The target is an inorganic diphosphatase from Acidobacteriaceae.

Target sequence: MKSLTDPTKLKPINKKDDLLQVIIETPAGSRNKFAYDPDQGIFALKKVLPAGMVFPYDFGFLPQTIAPDGDPLDVLLLMDEPAFPGCAVHARLIGVIEGEQLDGKKKIRNDRCRCCRSQSHVR

Starting nanobody, numbered sequentially along the chain: QVQLVESGGGLVQAGGSLRLSCAASGITFILNIMAWYRQDPGKQRALVARIDSPGNTEYDDSVKGRFTISRDNAKNTVHLQMNSLKPEDTAVYYCNAFNFIRDIEYWGQGTQVTVSS

Co-folded model of the target and the binder:
Amino acid sequence: MKSLTDPTKLKPINKKDDLLQVIIETPAGSRNKFAYDPDQGIFALKKVLPAGMVFPYDFGFLPQTIAPDGDPLDVLLLMDEPAFPGCAVHARLIGVIEGEQLDGKKKIRNDRCRCCRSQSHVR
Amino acid sequence: QVQLVESGGGLVQAGGSLRLSCAASGITFILNIMAWYRQDPGKQRALVARIDSPGNTEYDDSVKGRFTISRDNAKNTVHLQMNSLKPEDTAVYYCNAFNFIRDIEYWGQGTQVTVSS
Repeated sequence: MKSLTDPTKLKPINKKDDLLQVIIETPAGSRNKFAYDPDQGIFALKKVLPAGMVFPYDFGFLPQTIAPDGDPLDVLLLMDEPAFPGCAVHARLIGVIEGEQLDGKKKIRNDRCRCCRSQSHVR
Repeated sequence: QVQLVESGGGLVQAGGSLRLSCAASGITFILNIMAWYRQDPGKQRALVARIDSPGNTEYDDSVKGRFTISRDNAKNTVHLQMNSLKPEDTAVYYCNAFNFIRDIEYWGQGTQVTVSS
């Protein structure tokens, strides 16, 4: 039995059409927060959001990227229907969200998040 | 520095209206689910209304049809339009923000709403 491909090593961009390949961690509508666990090679439940709270967008990462905290870059996906953890989605970059996030009185880091729209027809 | 600053509270007669506003700074507003909570003396804070970035809303049953939550992502503000106010709506109202990516919650200082008979 062959091991599954490490999603963090997938190609992040198709140069011919400038589409990004985004790996979904948590789908829109989920109260469960899923994330890739590189030590185990699986997508794991990390947290359950407070009652009544759900992810309003599909959320994932861009393979072969490193944010300042050492994790891959975050992506919010605008999709017609929610995906599932581990799903690869081809998407067009439509924007960048930037801001500062604080934890108490400490500055955590500059928040940077790519906004992408999934391509509904796949070749 | 994170700040959630409420305004628009005060004293109003039963059947009246108030509009609460919350101005947010120091957060990435679109990454936050915004809410209003209220607290009676000696009680825990209770959800009144919640609104996410796309505009999906949820209301406590006691305020449905009377209160409307809205947000302006360009101005980093959230509002609570409170109509047909009742004495039991008397409470301190708190603005709340929850960053669903970072799991960080923020609270405002609160604004008093008092509804007289």

All structures and binding effects described here are computed, and none has been measured.

## Round 1: Positions 27, 101 and 102

The binder receives Ile27Lys, Ile101Phe and Arg102His. In CDR1, Ile27 grazes target Glu100. In CDR3, Ile101 rests on target Phe59 and makes a backbone hydrogen bond to Lys33, while Arg102 forms salt bridges with target Asp74 and Asp111.

The combination is predicted to be deleterious, and the binder cannot be placed reliably. Histidine, shorter and mostly uncharged, probably cannot sustain arginine's salt bridges, although the other edits may also contribute.

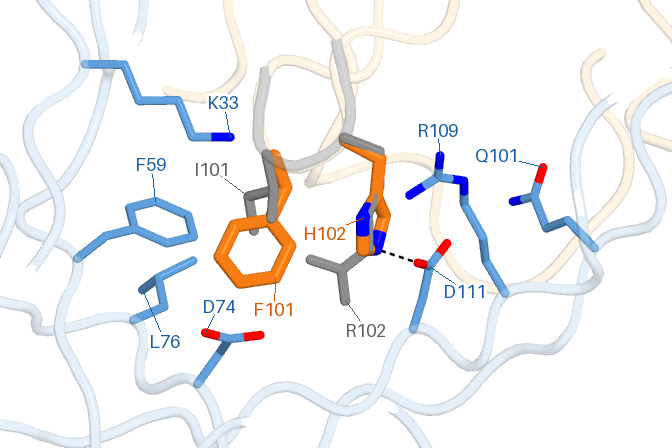
Ile101Phe and Arg102His near target Lys33, Phe59, Asp74 and Asp111, with old side chains gray, new ones orange and target residues blue. Only one of the repeated predictions is pictured each time, with dashes for its possible hydrogen bonds; the text follows the consensus of the predictions, so the two can differ.

## Round 2: Positions 50, 58 and 100

The edits are Arg50Lys, Glu58Met and Phe100Asp. In CDR2, Arg50 lies against target Gly52 and Met53, hydrogen bonding to the glycine's backbone, and Glu58 brushes that same glycine. Phe100, in CDR3, sits against target Phe55, Pro56 and Leu76.

A strongly deleterious effect is predicted, with no dependable binding geometry. Forcing a carboxylate onto a hydrophobic patch is a plausible cause, though it is not tested separately.

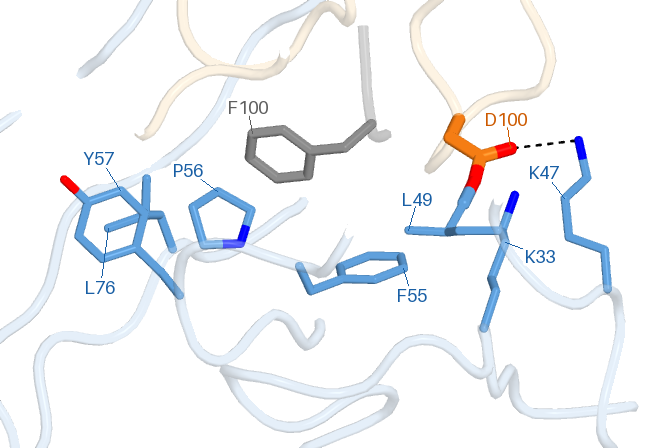
Phe100Asp beside target Phe55, Pro56 and Leu76.

## Round 3: Position 100

Phe100Tyr adds a hydroxyl to the binder ring that meets target Phe55, Pro56 and Leu76.

This edit is predicted to be essentially neutral and is not retained. Tyrosine keeps Phe55 and Pro56 but loses Leu76, suggesting that the aromatic ring does the useful work and the hydroxyl offers no net gain.

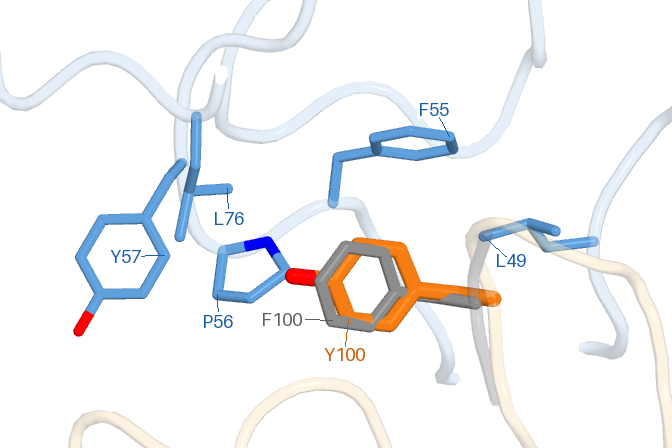
Phe100Tyr with target Phe55, Pro56 and Leu76.

## Round 4: Positions 26, 52 and 102

Gly26Ala, Asp52Tyr and Arg102Thr are made together. Binder Gly26 skims target Glu100, Asp52 contacts target Pro56, and Arg102 pairs with target Asp74 and Asp111.

The set is predicted to be highly deleterious, leaving the binder's placement uncertain. Threonine cannot form the salt bridges and tyrosine may crowd Pro56, but these effects cannot be disentangled.

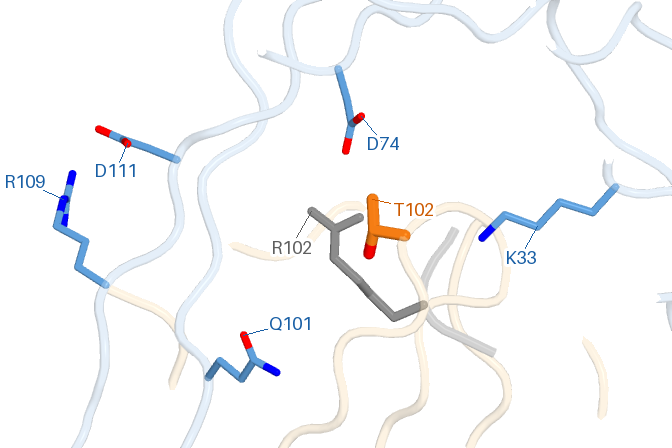
Arg102Thr near target Asp74, Arg109 and Asp111.

## Round 5: Positions 28, 31 and 33

CDR1 takes Thr28Val, Leu31Tyr and Ile33Asn. Thr28 lightly touches target residues Ile97 to Glu100 and Asp111. Leu31 leans on target Ile97, and Ile33 on target Met53.

The prediction is sharply deleterious, and no credible complex emerges. Both aliphatic contacts are altered at once, so a bulky ring at 31 or a polar amide at 33 could be responsible.

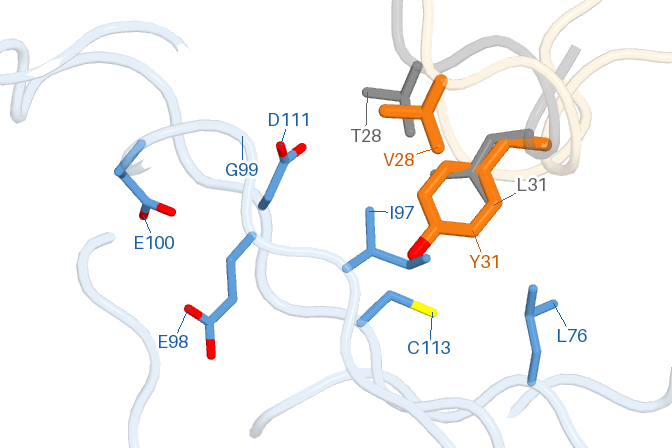
Leu31Tyr and Thr28Val near target Ile97, Glu98, Gly99 and Glu100.

## Round 6: Position 33

Ile33Lys changes only the binder residue resting on target Met53.

On its own it is predicted to be strongly deleterious, with no reliable docking arrangement. Methionine offers nothing to compensate a charge, so this site probably needs a nonpolar partner, a reading that also fits the asparagine of round 5.

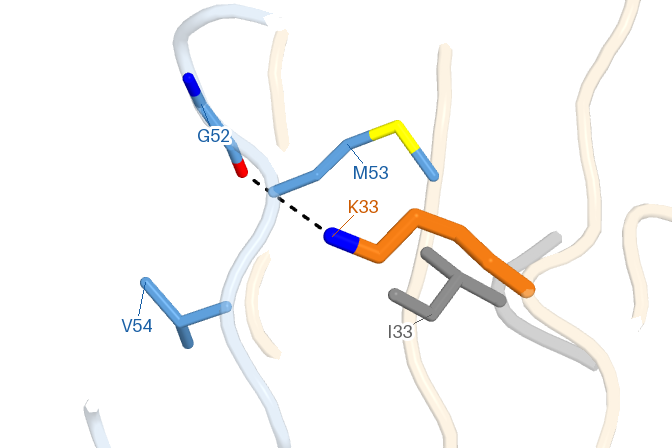
Ile33Lys beside target Gly52, Met53 and Val54.

## Round 7: Position 27

Ile27Arg replaces a CDR1 side chain in only marginal contact with target Glu100.

Despite the nearby acid, the edit is predicted to be severely deleterious, and the binder has no well-defined position. The contacts do not explain this. Isoleucine may support the loop's own shape, which would also fit the result with lysine in round 1.

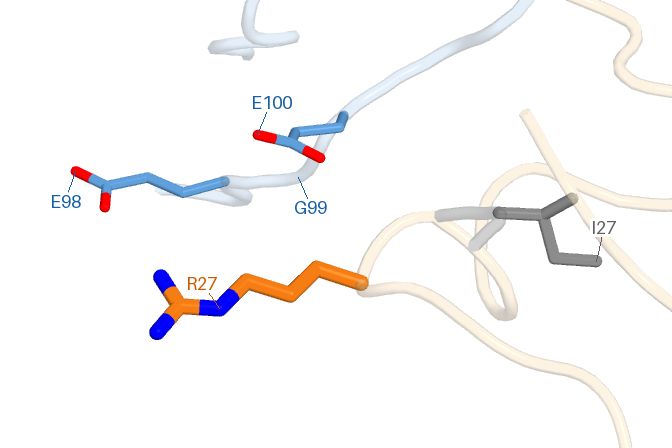
Ile27Arg, laid onto the earlier design's pose, near target Glu98, Gly99 and Glu100.

## Round 8: Positions 33, 52 and 100

This round combines Ile33Arg, Asp52Ser and Phe100Leu. The original binder residues touch, respectively, target Met53, target Pro56, and the target patch of Phe55, Pro56 and Leu76.

Together they are predicted to be very deleterious, again without a trustworthy model of the complex. A charge at position 33 may be enough to account for this, so little can be concluded about serine or leucine.

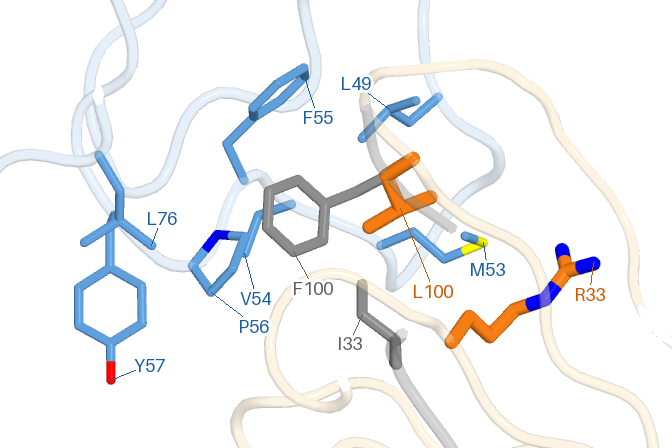
Phe100Leu and Ile33Arg near target Met53, Phe55, Pro56 and Leu76.

## Round 9: Position 28

Thr28Pro alters the CDR1 residue that skims target Ile97 to Glu100 and Asp111.

The edit is predicted to be beneficial, and this variant becomes the best design so far. Proline keeps similar light contacts, apart from Glu100, so added packing does not explain the gain. Its ring restricts the backbone and may hold CDR1 in a suitable conformation.

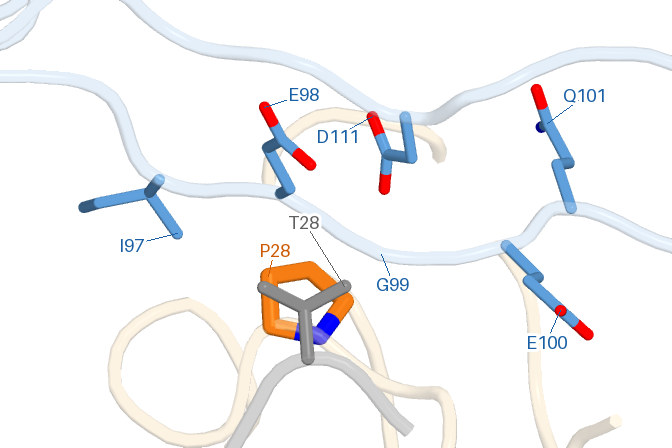
Thr28Pro alongside target Ile97, Glu98, Gly99 and Asp111.

## Round 10: Positions 26, 52 and 103

Gly26His, Asp52Gly and Asp103Tyr are added to the Pro28 design. Here, binder Gly26 shares a backbone hydrogen bond with target Glu100, and Asp52 contacts target Met53 and hydrogen bonds to the Val54 backbone. In CDR3, Asp103 forms a salt bridge with target Lys33 and lies against Lys47.

The net effect is predicted to be deleterious, and the edits are dropped. Tyr103 rests on target Lys47 and Leu49, but His26 and Gly52 make only glancing contacts. Losing the hydrogen bonds and salt bridge may outweigh the new packing.

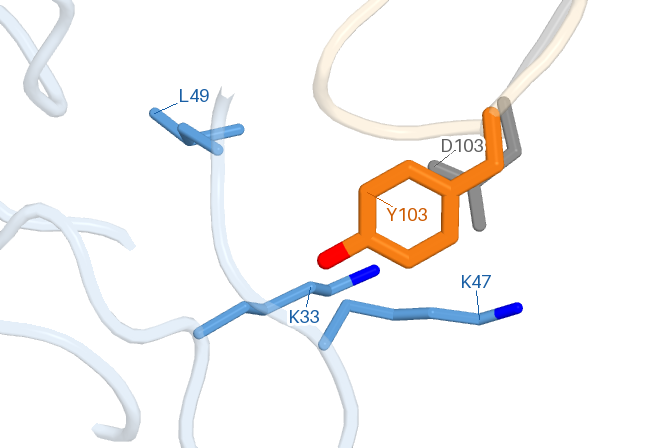
Asp103Tyr with target Lys33, Lys47 and Leu49.

## Round 11: Positions 53, 58 and 103

The Pro28 design receives Ser53Asn, Glu58Tyr and Asp103Phe. In CDR2, Ser53 grazes target Pro56, and Glu58 grazes target Ala51 and Met53. Asp103 pairs with target Lys33 and touches Lys47.

This combination is predicted to be beneficial, and all of it carries forward. The binder shifts, Asn53 hydrogen bonds to target Tyr57, and Tyr58 brushes target Gly52. Phe103 lies across target Lys33, Lys47, Val48 and Leu49. Lysine's long hydrocarbon stem can accommodate a ring, although this round alone cannot assign credit.

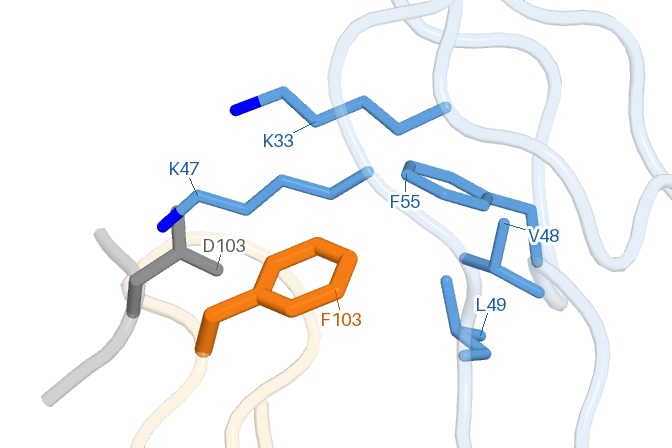
Asp103Phe among target Lys33, Lys47, Val48 and Leu49.

## Round 12: Positions 31, 52 and 54

Leu31Asn, Asp52Arg and Pro54Ser are applied to the round 11 design. Binder Leu31 contacts target Ile97, while in CDR2 Asp52 meets target Pro56, and Pro54 meets target Pro56 and Tyr57.

The variant is predicted to be strongly deleterious and cannot be docked with confidence. Asparagine is a poor match for isoleucine, and arginine reverses a charge while adding bulk; either could contribute.

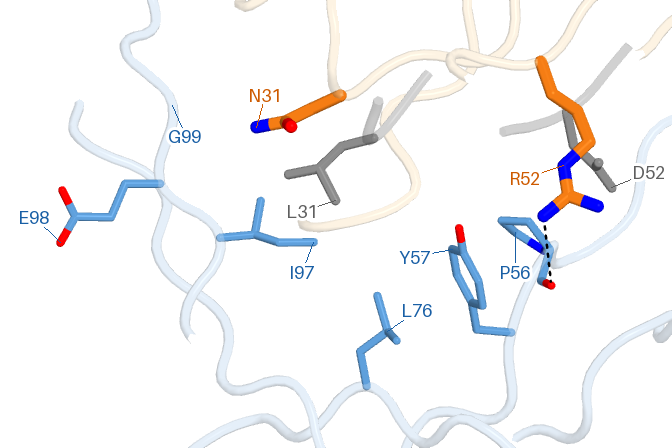
Leu31Asn and Asp52Arg near target Pro56, Tyr57 and Ile97.

## Round 13: Position 103

Phe103Asp restores the binder's original residue in place of the ring covering target Lys33, Lys47, Val48 and Leu49.

The reversion is predicted to be deleterious, so phenylalanine stays. Aspartate forms salt bridges with both lysines but gives up Val48 and Leu49. This isolates a contribution from Phe103 and suggests that covering nonpolar surface is worth more here than pairing charges, which must first shed water.

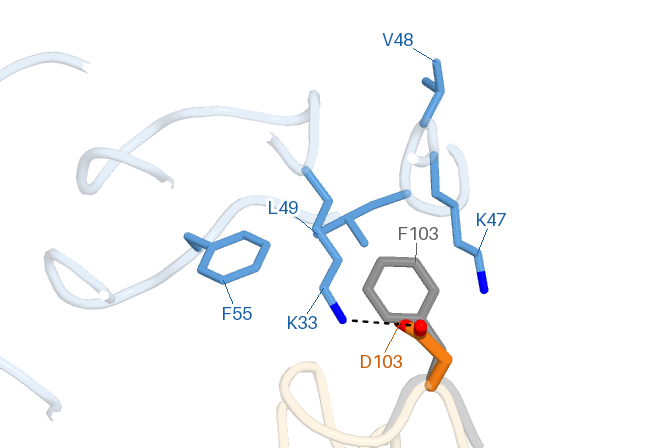
Phe103Asp with target Lys33, Lys47, Val48 and Leu49.

## Round 14: Positions 30, 31 and 54

The edits are Ile30Leu, Leu31Val and Pro54Tyr. Binder Ile30 and Leu31 both press against target Ile97, and Pro54 against target Pro56 and Tyr57.

A large deleterious effect is predicted. Leu30 only skims target Ile97 and Glu98, Val31 contacts Ile97 and Gly99, and Tyr54 keeps just Tyr57. Binder Phe98 and Phe100 also lose target Pro50 and Phe55, respectively. Shape therefore seems to matter alongside hydrophobicity, though no single edit can be blamed.

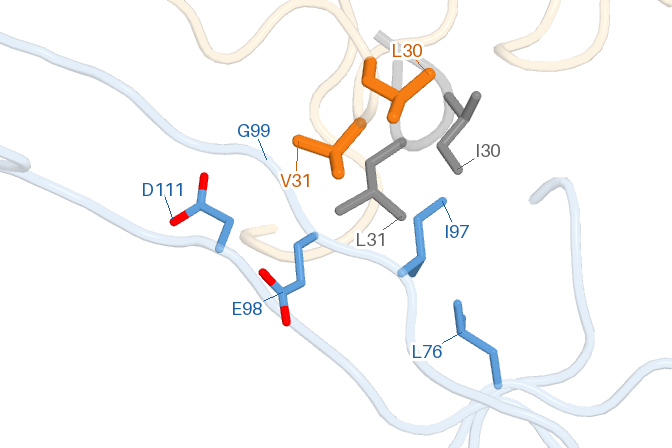
Leu31Val and Ile30Leu near target Ile97, Glu98 and Gly99.

## Round 15: Position 31

Leu31Asp introduces an acid where the binder's CDR1 meets target Ile97.

This single edit is predicted to be highly deleterious. Asp31 makes only faint contact with target Ile97 and Gly99. Neighboring Ile30 loses Ile97 too, and Asn53 loses its hydrogen bond to target Tyr57. Leucine probably helps seat the binder through a nonpolar fit, consistent with the earlier variants carrying tyrosine, asparagine or valine.

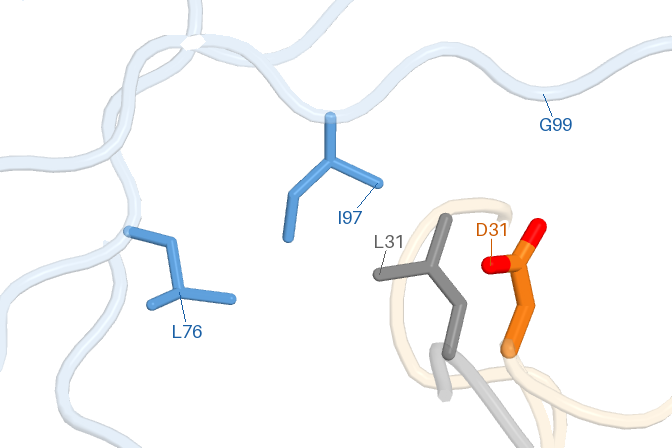
Leu31Asp near target Leu76, Ile97 and Gly99.

## Round 16: Position 98

Phe98Val shrinks the CDR3 residue that spans target Leu49, Pro50 and Met53.

The smaller side chain is predicted to be strongly deleterious. Valine reaches only Met53, and binder Arg50 moves its hydrogen bond from the target's Gly52 backbone to Ala51. Valine is still hydrophobic, so the loss likely reflects the ring's size and reach.

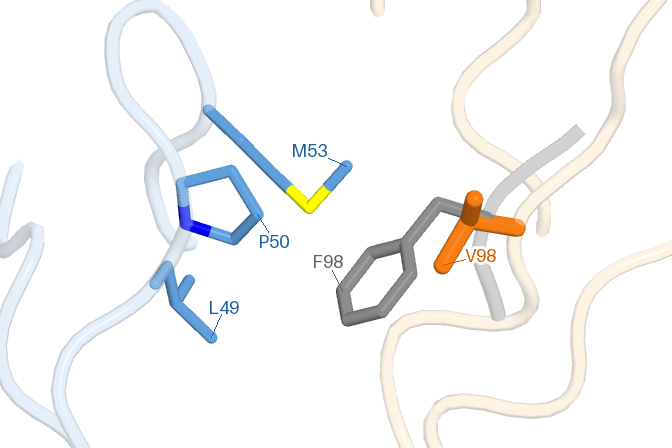
Phe98Val with target Leu49, Pro50 and Met53.

## Round 17: Positions 54, 57 and 102

Pro54Glu, Thr57Trp and Arg102Asp are made on the round 11 design. Binder Pro54 contacts target Pro56 and Tyr57, while Thr57 has no persistent partner. Arg102, no longer in its starting salt bridges, only brushes target Gln101, Ile108, Arg109 and Asn110.

These edits are predicted to be beneficial and are kept. The binder shifts again: Glu54 lies against target Tyr57 and hydrogen bonds to it, Trp57 grazes target Met53, and Asp102 makes no lasting contact. Binder Arg50 now rests on target Pro50 and Met53 and bonds to the Ala51 backbone. The new bond to Tyr57 may help, as may removing a positive charge near target Arg109, but neither is isolated.

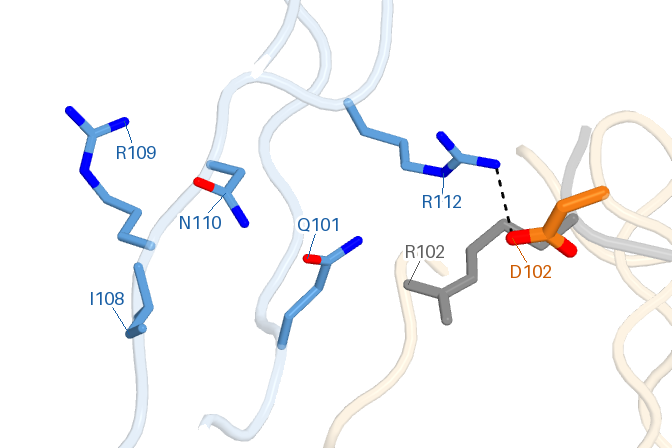
Arg102Asp near target Gln101, Ile108, Arg109 and Asn110.

## The resulting design and the target's preferences

The best design overall carries Thr28Pro, Ser53Asn, Pro54Glu, Thr57Trp, Glu58Tyr, Arg102Asp and Asp103Phe. It is predicted to be far better than the starting nanobody, and its interface is modelled with confidence.

Final sequence: QVQLVESGGGLVQAGGSLRLSCAASGIPFILNIMAWYRQDPGKQRALVARIDNEGNWYYDDSVKGRFTISRDNAKNTVHLQMNSLKPEDTAVYYCNAFNFIDFIEYWGQGTQVTVSS

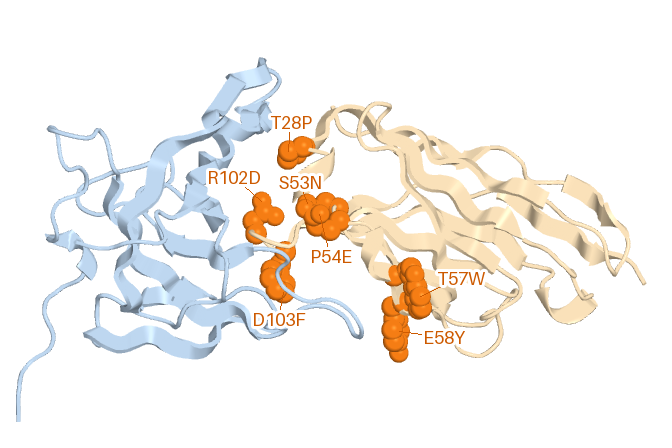
The whole final complex, with the target pale blue, the binder pale orange and side chains that differ from the start shown as orange spheres.

The predictions favor a largely nonpolar interface. In CDR3, they favor aromatic rings at position 98 over target Pro50, at 100 against target Phe55, Pro56 and Leu76, and at 103 across target Lys33, Lys47, Val48 and Leu49. Binder Ile101 adds contacts with target Phe59, Leu76 and Cys113 and a backbone hydrogen bond to Lys33. In CDR1, they favor keeping aliphatic Ile30 and Leu31 on target Ile97 and Ile33 on target Met53, with proline at position 28.

CDR2 supplies further hydrogen bonds, from Arg50 to the target's Ala51 backbone and from Asn53 and Glu54 to target Tyr57, while Tyr58 covers target Ala51 and Gly52. Support for these residues is less direct, because none was changed alone.

The predictions disfavor charged side chains at binder positions 27, 31 and 33, a small residue at 98, and exchanging the ring at 103 for an acid, even one that forms salt bridges with the target's lysines.